Designing a minibinder against an SCP2 domain-containing protein

The target is an SCP2 domain-containing protein from Pseudomonadota, and the sequence used here may represent a single domain of it. Its binding site is a largely helical, nonpolar patch bordered by a lysine and an arginine.

Target sequence: MADLSVITERVTKAVGENSGLDAVVKFDFEPEGVIHIDGMSIPNRVSNEDLPSDITIKIKLENFEKILNQDLGPKMALATGRMRLRGDIRIATRLDKVFGLAPSM

Starting design, an 88-residue minibinder: SEAEELLIEAIAMYNLMKKNGPQPEASKKLTRRALPYWLRIAKKEGDKEGVEIIKKKIKYYKSPGAVVSLADMEIIALVLYMYWKDSQ

The predicted pose of the binder on its target:
């Protein structure tokens, strides 16, 4: 069973002081909560506080863990509806930047 | 290109459905034109669950009673976008 606190720790380690993300990204796992990444400030900040973001990614926590473990590709997650982006489909161009951190997690 | 034209149509259909509600015949016809692009993603290895989801969706949308939801149209537009983007 996926654990938000453990997964948040993994994300925090991967983000480090400066992830290079250059955006504020929020993963919305409902009902478990969120992981909010302030990739604009230095040092970058990761929290579970439900704050505004440039990009909101709706995905079940267990599927997010699969992406981190490289058991699920982000494009396949989108194509199957297991991951949803809030807004214009052009947000998908940001997906590679966001998940470029996944192998480090 | 065919993918680009279809993407434009898919975005227009999504917006129409969001504003006016379901478009049973038009959305189904458009969806069926997009199935080959969805199938190309299904060729990817390593995600058996995902491949089965896509195959079931393709089988469903070819059926006479198929209904295309707004969420389905969003996914179709994303699939077409990813295909078009990769071809650039």
């Amino acid at each position: 069973m996926a654990d938000l606190s453990v997964i948040t720790e993994r994300v925090t380690k991967a983000v480090g002081e400066n992830s290079g993300l250059d955006a504020v990204v929020k993963f919305d796992f409902e009902p478990e909560g969120v992981i909010h990444i302030d990739g604009m400030s230095i040092p970058n900040r990761v929290s579970n506080e439900d704050l505004p973001s440039d990009i909101t990614i709706k995905i079940k926590l267990e599927n997010f863990e699969k992406i981190l473990n490289q058991d699920l590709g982000p494009k396949m997650a989108l194509a199957t509806g297991r991951m949803r982006l809030r807004g214009d489909i052009r947000i998908a161009t940001r997906l590679d930047k966001v998940f470029g951190l996944a192998p480090s997690m | 290109s065919e993918a680009e034209e279809l993407l434009i149509e898919a975005i227009a259909m999504y917006n129409l459905m969001k504003k006016n509600g379901p478009q049973p015949e038009a959305s189904k016809k458009l969806t069926r034109r997009a199935l080959p692009y969805w199938l190309r993603i299904a060729k990817k290895e390593g995600d058996k669950e995902g491949v089965e989801i896509i195959k079931k969706k393709i089988k469903y949308y070819k059926s006479p009673g198929a209904v295309v939801s707004l969420a389905d149209m969003e996914i179709i537009a994303l699939v077409l976008y990813m295909y078009w983007k990769d071809s650039q």

All structures here, and all reports that affinity rises, falls or holds steady, are computed estimates rather than measurements.

At the start, the binder's second and third helices cover target Met76, Ala79 and Thr80, while its fourth helix extends over target Leu78, Ile89, Ala92 and Thr93. Binder Asp47 and Glu49 form salt bridges with target Arg82, and binder Asp86 pairs with target Lys75. Each candidate is made from the running best, initially this design, and compared with it. Substitutions carry forward only when the candidate becomes the new running best.

The first candidate combines Gly50→Gln and Glu74→Asp, and predicted affinity decreases sharply. Binder Gly50, in the third helix, lies just within reach of target Met76, Thr80 and Arg82, while Glu74, in the fourth, grazes target Leu85. Glutamine may need more room than glycine leaves, but the candidate has no reliable bound model in which to check this.

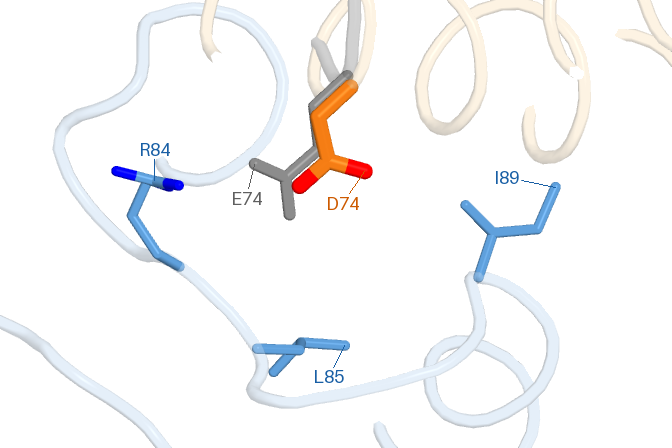
Glu74→Asp overlaid on the earlier pose near target Arg84, Leu85 and Ile89, with the old side chain gray, the new one orange and target residues blue. Here and below, any dashes link polar atoms that lie close in one sampled model; the text goes by what most predictions agree on, which may be fewer bonds.

With Gly50→His, Lys57→Thr and Ile75→Trp, predicted affinity decreases greatly. In the running best, binder Lys57 only brushes target Thr80, whereas Ile75 rests against target Ala79. The new complex cannot be placed with confidence, possibly because rings at binder positions 50 and 75 hold the helices away from the surface.

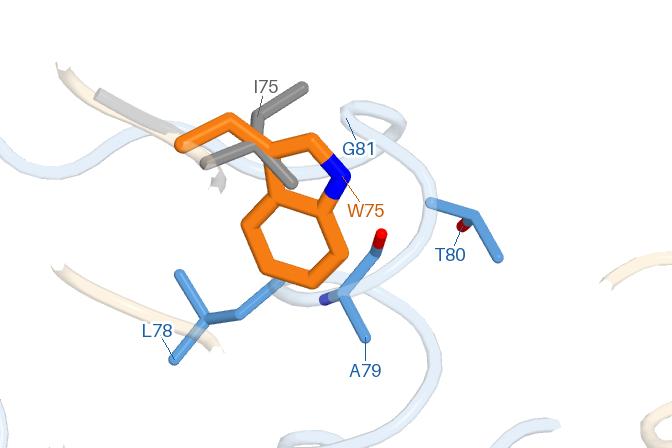
Ile75→Trp overlaid on the earlier pose beside target Leu78, Ala79 and Thr80.

Lys44→Arg, Asp47→Leu and Leu78→Phe together bring a large decrease in predicted affinity. Binder Lys44 has no lasting target contact, but the loop residue Asp47 pairs with target Arg82, which leucine cannot do. Phenylalanine also adds bulk where binder Leu78 meets target Ile89. Either change could explain why no dependable binding arrangement emerges.

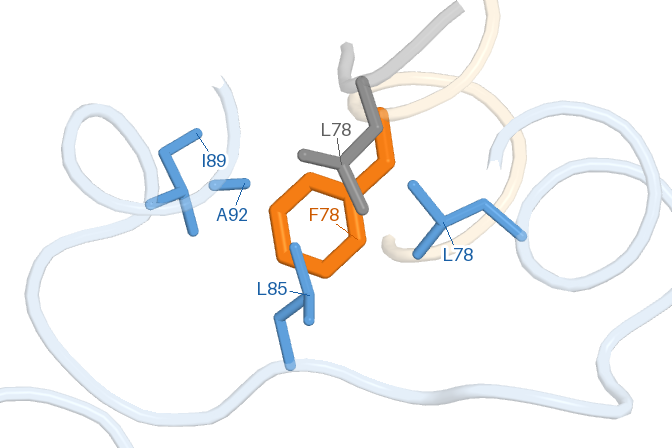
Binder Leu78→Phe with target Leu78, Leu85, Ile89 and Ala92.

The next candidate carries Trp38→Arg, Ile75→Met and Met82→Trp, and its predicted affinity decreases steeply. Binder Trp38, in the second helix, originally hydrogen-bonds to the backbone of target Ala79, and Met82 lies against target Lys75 and Leu78. The new contacts are uncertain, though a rigid indole may fit poorly where flexible methionine sat.

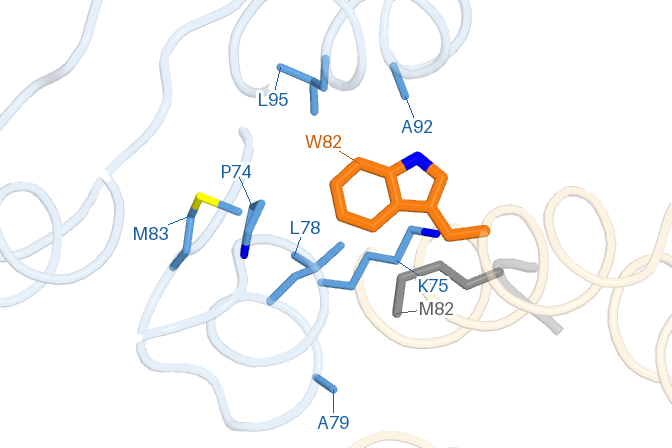
Met82→Trp among target residues including Lys75, Leu78 and Ala92.

Pairing Glu74→Ser with Ile75→Phe decreases predicted affinity by a wide margin. These fourth-helix neighbors face target Leu85 and Ala79, respectively, and their replacement leaves the binder without a clear placement. An aromatic ring at position 75 may be too bulky, although the shortened, uncharged side chain at 74 could also contribute.

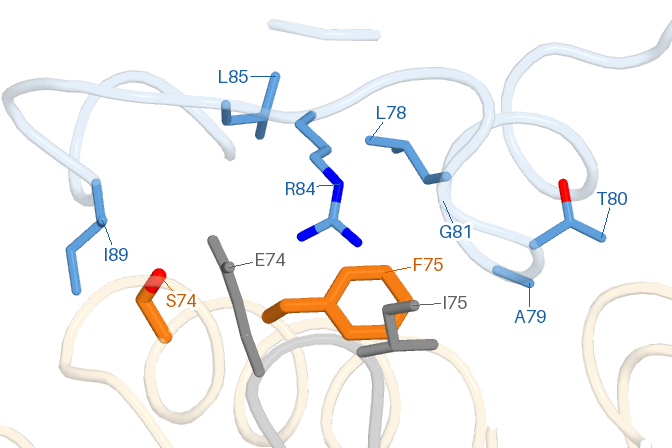
Ile75→Phe and Glu74→Ser near target Ala79, Arg84, Leu85 and Ile89.

When Glu49→Lys accompanies Asp86→Ile, predicted affinity decreases markedly. Each removes a binder acid from a salt bridge, Glu49 with target Arg82 and Asp86 with target Lys75. No trustworthy complex results, and this candidate alone cannot show which acid matters more.

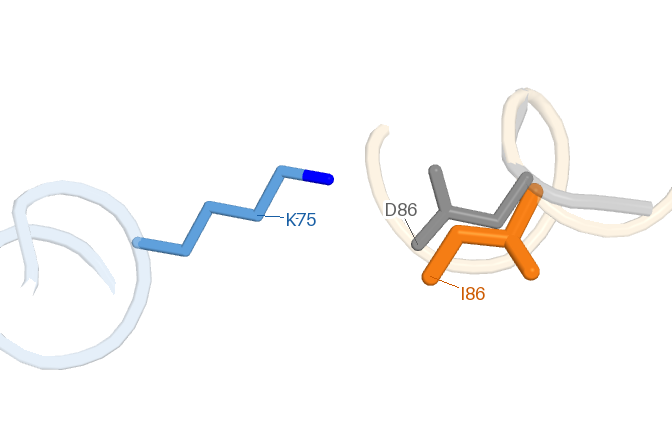
Asp86→Ile overlaid on the earlier pose beside target Lys75.

When Glu49→Lys instead accompanies Lys44→Tyr, predicted affinity increases greatly, and this candidate becomes the running best. The contacts do not explain the gain. Binder position 44 makes no steady target contact before or after, and Lys49 only grazes target Arg82, where glutamate formed a salt bridge. That bridge is evidently dispensable here, which casts suspicion on the loss of Asp86 in the previous candidate.

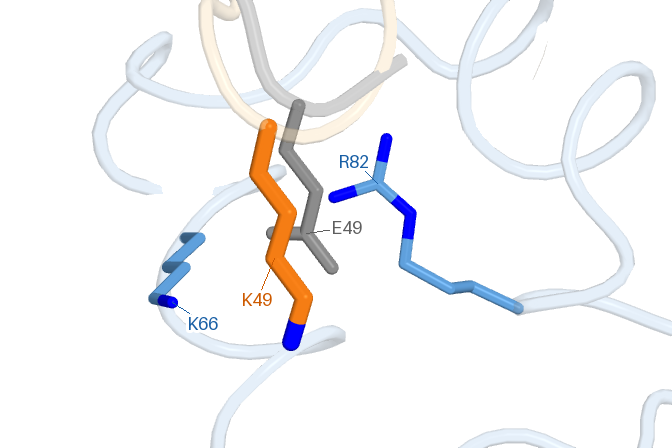
Glu49→Lys with target Lys66 and Arg82.

On this new background, Asp47→Ala, Leu78→Ser and Tyr81→Trp decrease predicted affinity sharply. Alanine gives up the charge that pairs with target Arg82. In the fourth helix, serine puts a small polar group near target Leu85 and Ile89, and tryptophan enlarges the ring resting on target Thr93. With the bound geometry unresolved, all three remain possible causes.

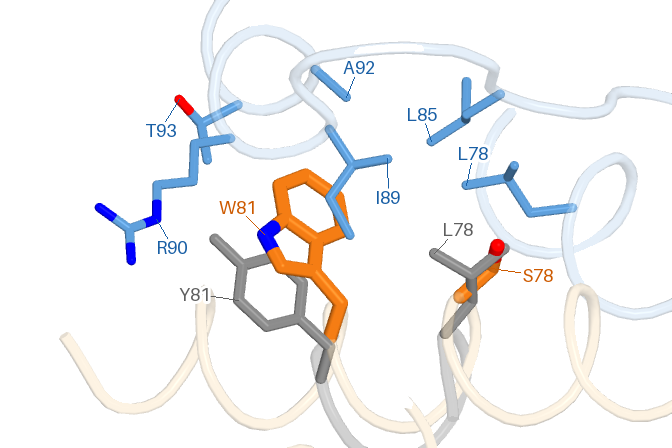
Binder Tyr81→Trp and Leu78→Ser near target Leu85, Ile89, Ala92 and Thr93.

Asp47→Ile, Ile53→Val and Leu78→Asp produce a large decrease in predicted affinity. The binder loop again loses its acid, and the third-helix side chain against target Thr80 shortens. Aspartate at binder position 78 would also face nonpolar target residues, where shedding water from a charge is costly. No convincing complex is available to separate these effects.

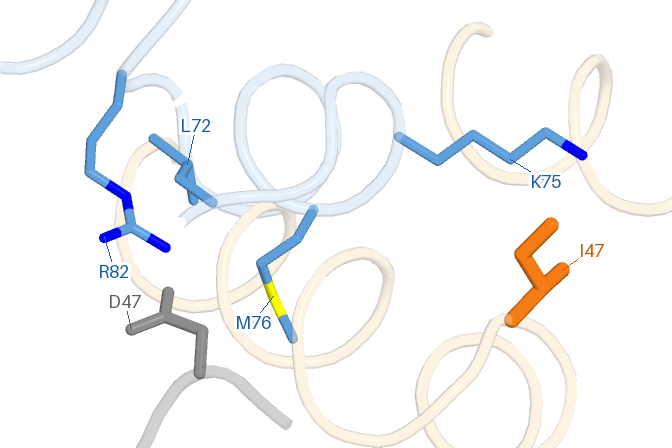
Asp47→Ile overlaid on the earlier pose near target Leu72, Lys75, Met76 and Arg82.

For Ile53→Glu with Ile54→Val, predicted affinity decreases strongly. Both binder isoleucines press against target Thr80, and Ile54 also reaches target Met76. Charging one and trimming the other plausibly weakens this nonpolar face of the third helix, and the binder no longer settles into a definite position.

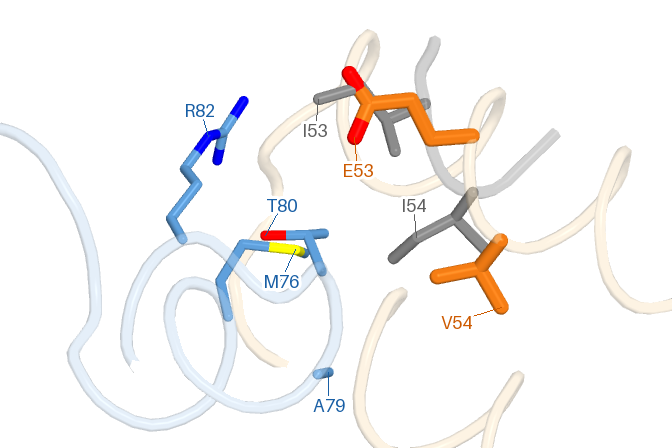
Ile54→Val and Ile53→Glu with target Met76, Ala79, Thr80 and Arg82.

A candidate bearing Asp47→Trp, Gly50→Tyr and Ile54→Val shows a steep decrease in predicted affinity. All three binder positions lie by target Met76 in the running best. Two large rings may overfill this region while the salt bridge to target Arg82 is lost, although the resulting model is too uncertain to show it.

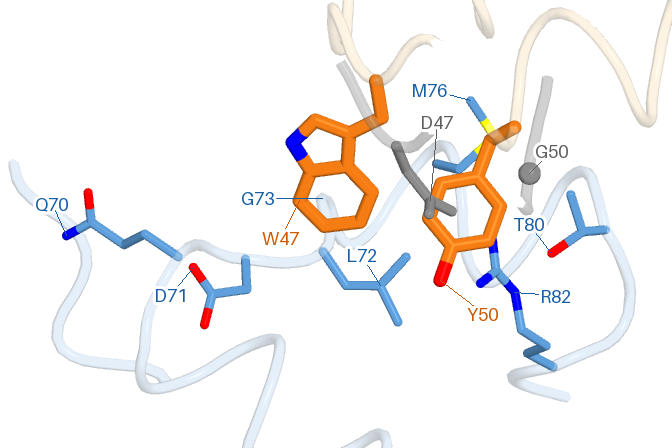
Asp47→Trp and Gly50→Tyr overlaid on the earlier pose near target Leu72, Met76, Thr80 and Arg82.

Lys49→Glu and Gly50→Ala come next, and predicted affinity decreases greatly. The first restores the acid that once paired with target Arg82, and the second adds only a methyl group near target Met76 and Thr80. These modest changes yield no reliable complex, and the earlier contacts do not say why.

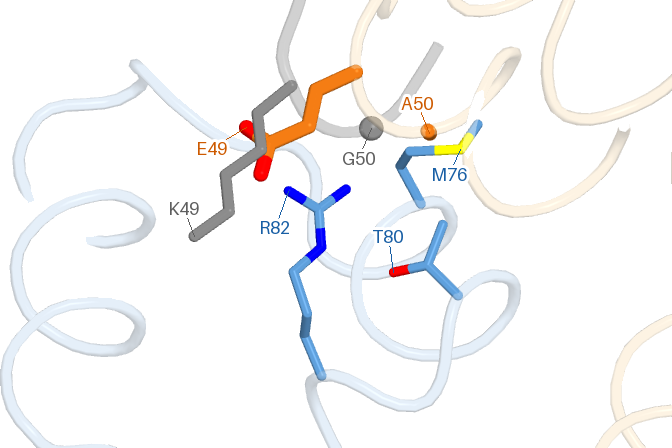
Gly50→Ala and Lys49→Glu beside target Met76, Thr80 and Arg82.

Combining Glu5→Arg with Gly50→Ala also decreases predicted affinity greatly. Binder Glu5, in the first helix, has no persistent contact with the target, and the candidate's placement is again uncertain. Alanine at position 50 is common to both of these decreases, but each time it has a partner that reverses a charge, so its own effect is unknown.

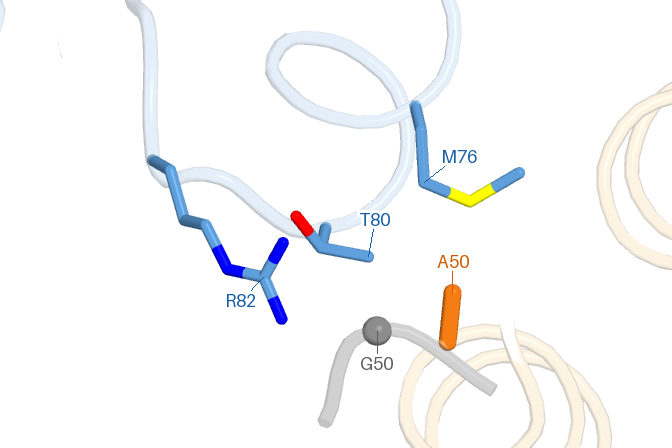
Gly50→Ala with target Met76, Thr80 and Arg82.

With Ile41→Leu and Met82→Tyr, the decrease in predicted affinity is large. Binder Ile41, in the second helix, sits firmly against target Met76 and Ala79, whereas leucine only skims them and Lys75. Tyr82 keeps methionine's contacts with target Lys75 and Leu78. Looser packing from the altered branching at position 41 is a reasonable explanation, though tyrosine may carry its own cost.

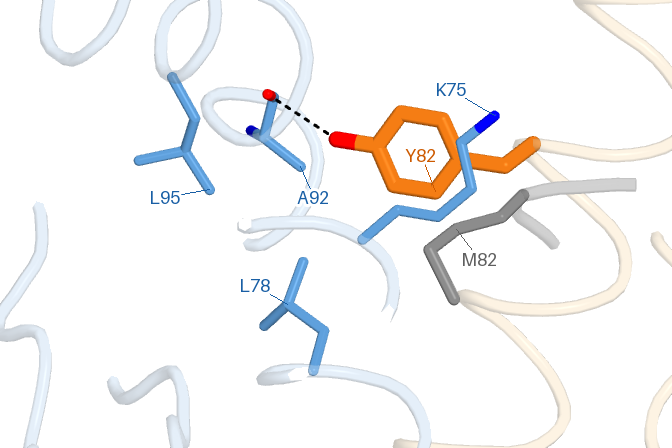
Met82→Tyr with target Lys75, Leu78, Ala92 and Leu95.

With Asn15→Gln, Trp38→Phe and Gly50→Ala, the increase in predicted affinity is large, and all three enter the running best. Binder Ala50 now rests against target Met76, which glycine hardly reached. Phe38 lacks tryptophan's hydrogen bond to the backbone of target Ala79 and only brushes Met76, while position 15 still makes no steady target contact.

The binder also shifts. Its Ala42 gains contact with target Met76, its Glu74 with target Ile89 and its Val79 with target Leu78. In exchange, its Ile41 stops packing against target Ala79, as do its Asp47 and Ile54 against target Met76. The smaller ring at position 38 may permit a seating that accommodates Ala50, which would fit the two decreases seen with alanine alongside Trp38. No single substitution is isolated, however.

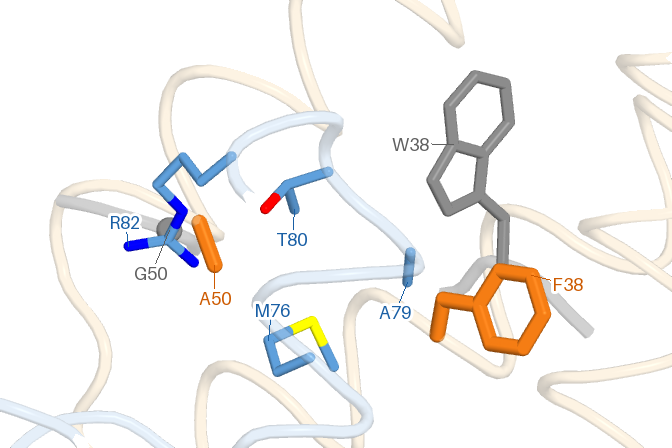
Gly50→Ala and Trp38→Phe with target Met76, Ala79, Thr80 and Arg82.

Arg40→Lys together with Ala50→Gly decreases predicted affinity. Neither residue at binder position 40 engages the target steadily, while glycine gives up alanine's packing against target Met76. Binder Met82 loses target Thr93, and Tyr83 loses a hydrogen bond to the target Met76 backbone. Gains elsewhere, including a salt bridge from binder Glu45 to target Lys75, do not compensate, suggesting that the methyl group is useful in this seating.

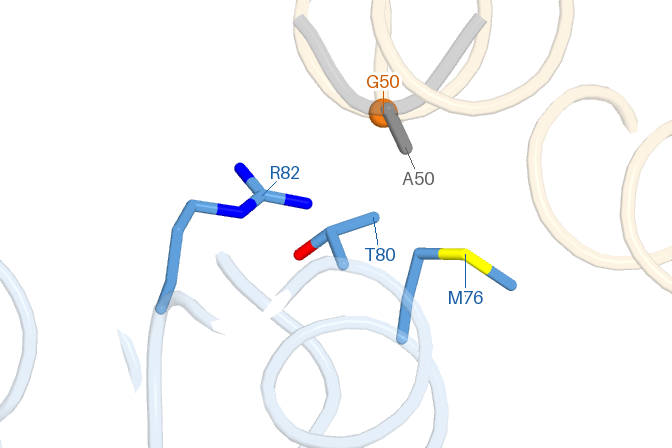
Ala50→Gly beside target Met76, Thr80 and Arg82.

Introducing Ala50→Trp, Ile75→Met and Tyr83→Asp decreases predicted affinity sharply. In the running best, binder Ile75 meets target Leu78, and Tyr83 lies along target Lys75 while bonding to the Met76 backbone. Aspartate is probably too short to replace tyrosine, and tryptophan too large for alanine's space, but no dependable complex confirms either idea.

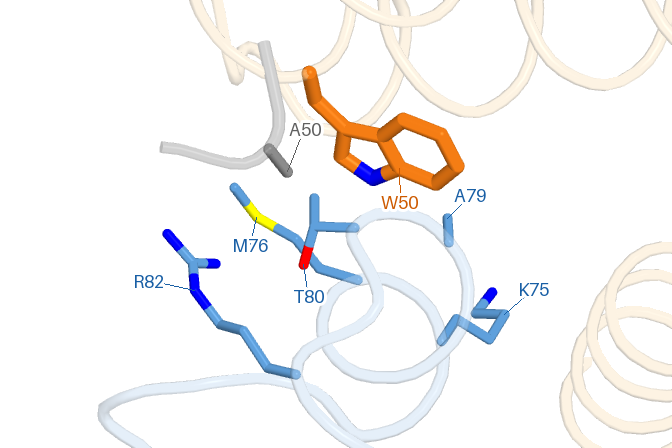
Ala50→Trp among target Lys75, Met76, Ala79, Thr80 and Arg82.

Leu78→Val, Val79→Glu and Met82→Asn give a steep decrease in predicted affinity. These fourth-helix binder residues all touch target Leu78, and between them they also cover target Lys75, Ala79, Ile89 and Thr93. Shortening one and making the others polar likely dismantles a central hydrophobic contact, consistent with the absence of a well-defined bound model.

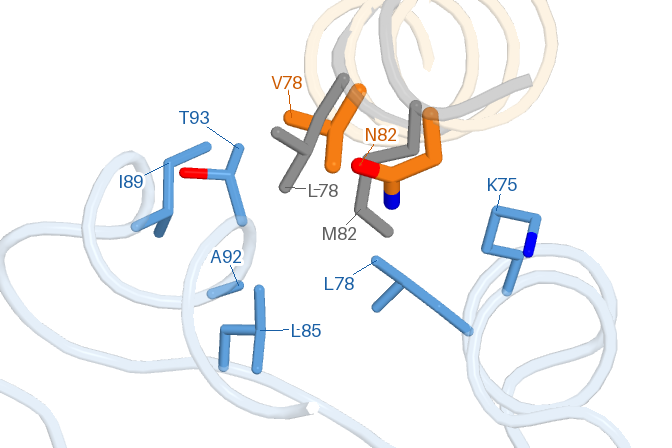
Binder Met82→Asn and Leu78→Val overlaid on the earlier pose near target Lys75, Leu78, Ile89 and Thr93.

For Glu5→Arg with Phe38→Met, predicted affinity decreases strongly. Binder position 5 still has no steady target contact, and Met38 only grazes target Met76 and Ala79. The cost may be indirect, since binder Ile54, Leu78 and Met82 lose their packing against target Thr80, Ile89 and Thr93, respectively. Binder Lys49 also approaches the like charge of target Arg82, and a new salt bridge from binder Glu45 to target Lys75 does not make up the difference.

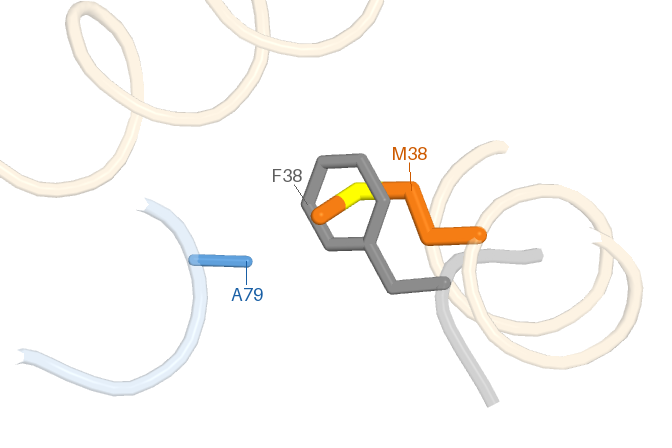
Phe38→Met beside target Ala79.

The best design overall carries Asn15→Gln, Trp38→Phe, Lys44→Tyr, Glu49→Lys and Gly50→Ala. Its predicted affinity is far above that of the starting design, and its interface is modelled with confidence.

Final sequence: SEAEELLIEAIAMYQLMKKNGPQPEASKKLTRRALPYFLRIAKYEGDKKAVEIIKKKIKYYKSPGAVVSLADMEIIALVLYMYWKDSQ

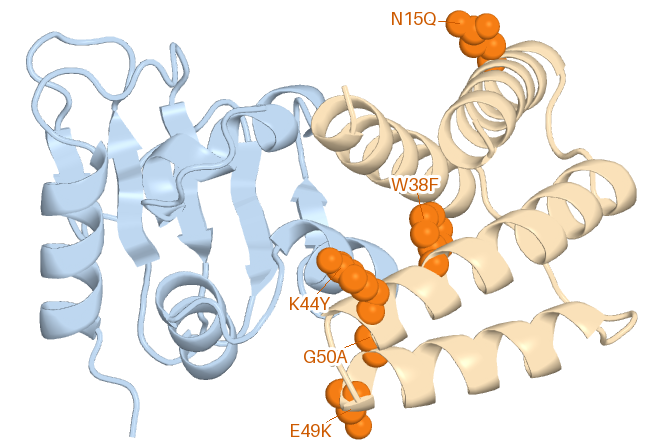
The whole final complex, with the target pale blue, the binder pale orange and side chains that differ from the start shown as orange spheres.

Against this target, the predictions favor a closely fitted nonpolar face. On the binder's fourth helix, Ile75, Leu78, Val79 and Met82 gather around target Leu78, flanked by Glu74 against target Ile89 and Tyr81 against target Thr93. Binder Ile41, Ala42 and Ala50 cover target Met76, while Ile53 and Ile54 cover target Thr80. Around this core, the favored polar groups are binder Asp47 for target Arg82, binder Asp86 for target Lys75, and binder Tyr83 for the target Met76 backbone. An acid at binder position 49 is not required.

The predictions also favor a small residue at binder position 50, with alanine preferred in the design that carries Phe38 and Gln15. They disfavor candidates that put large side chains at 50 or aromatic rings at 75, make the nonpolar face polar, or remove the acid at 47 or 86. Because every candidate changes several residues at once, these preferences are best applied as combinations, with each side chain sized for the way the whole binder sits.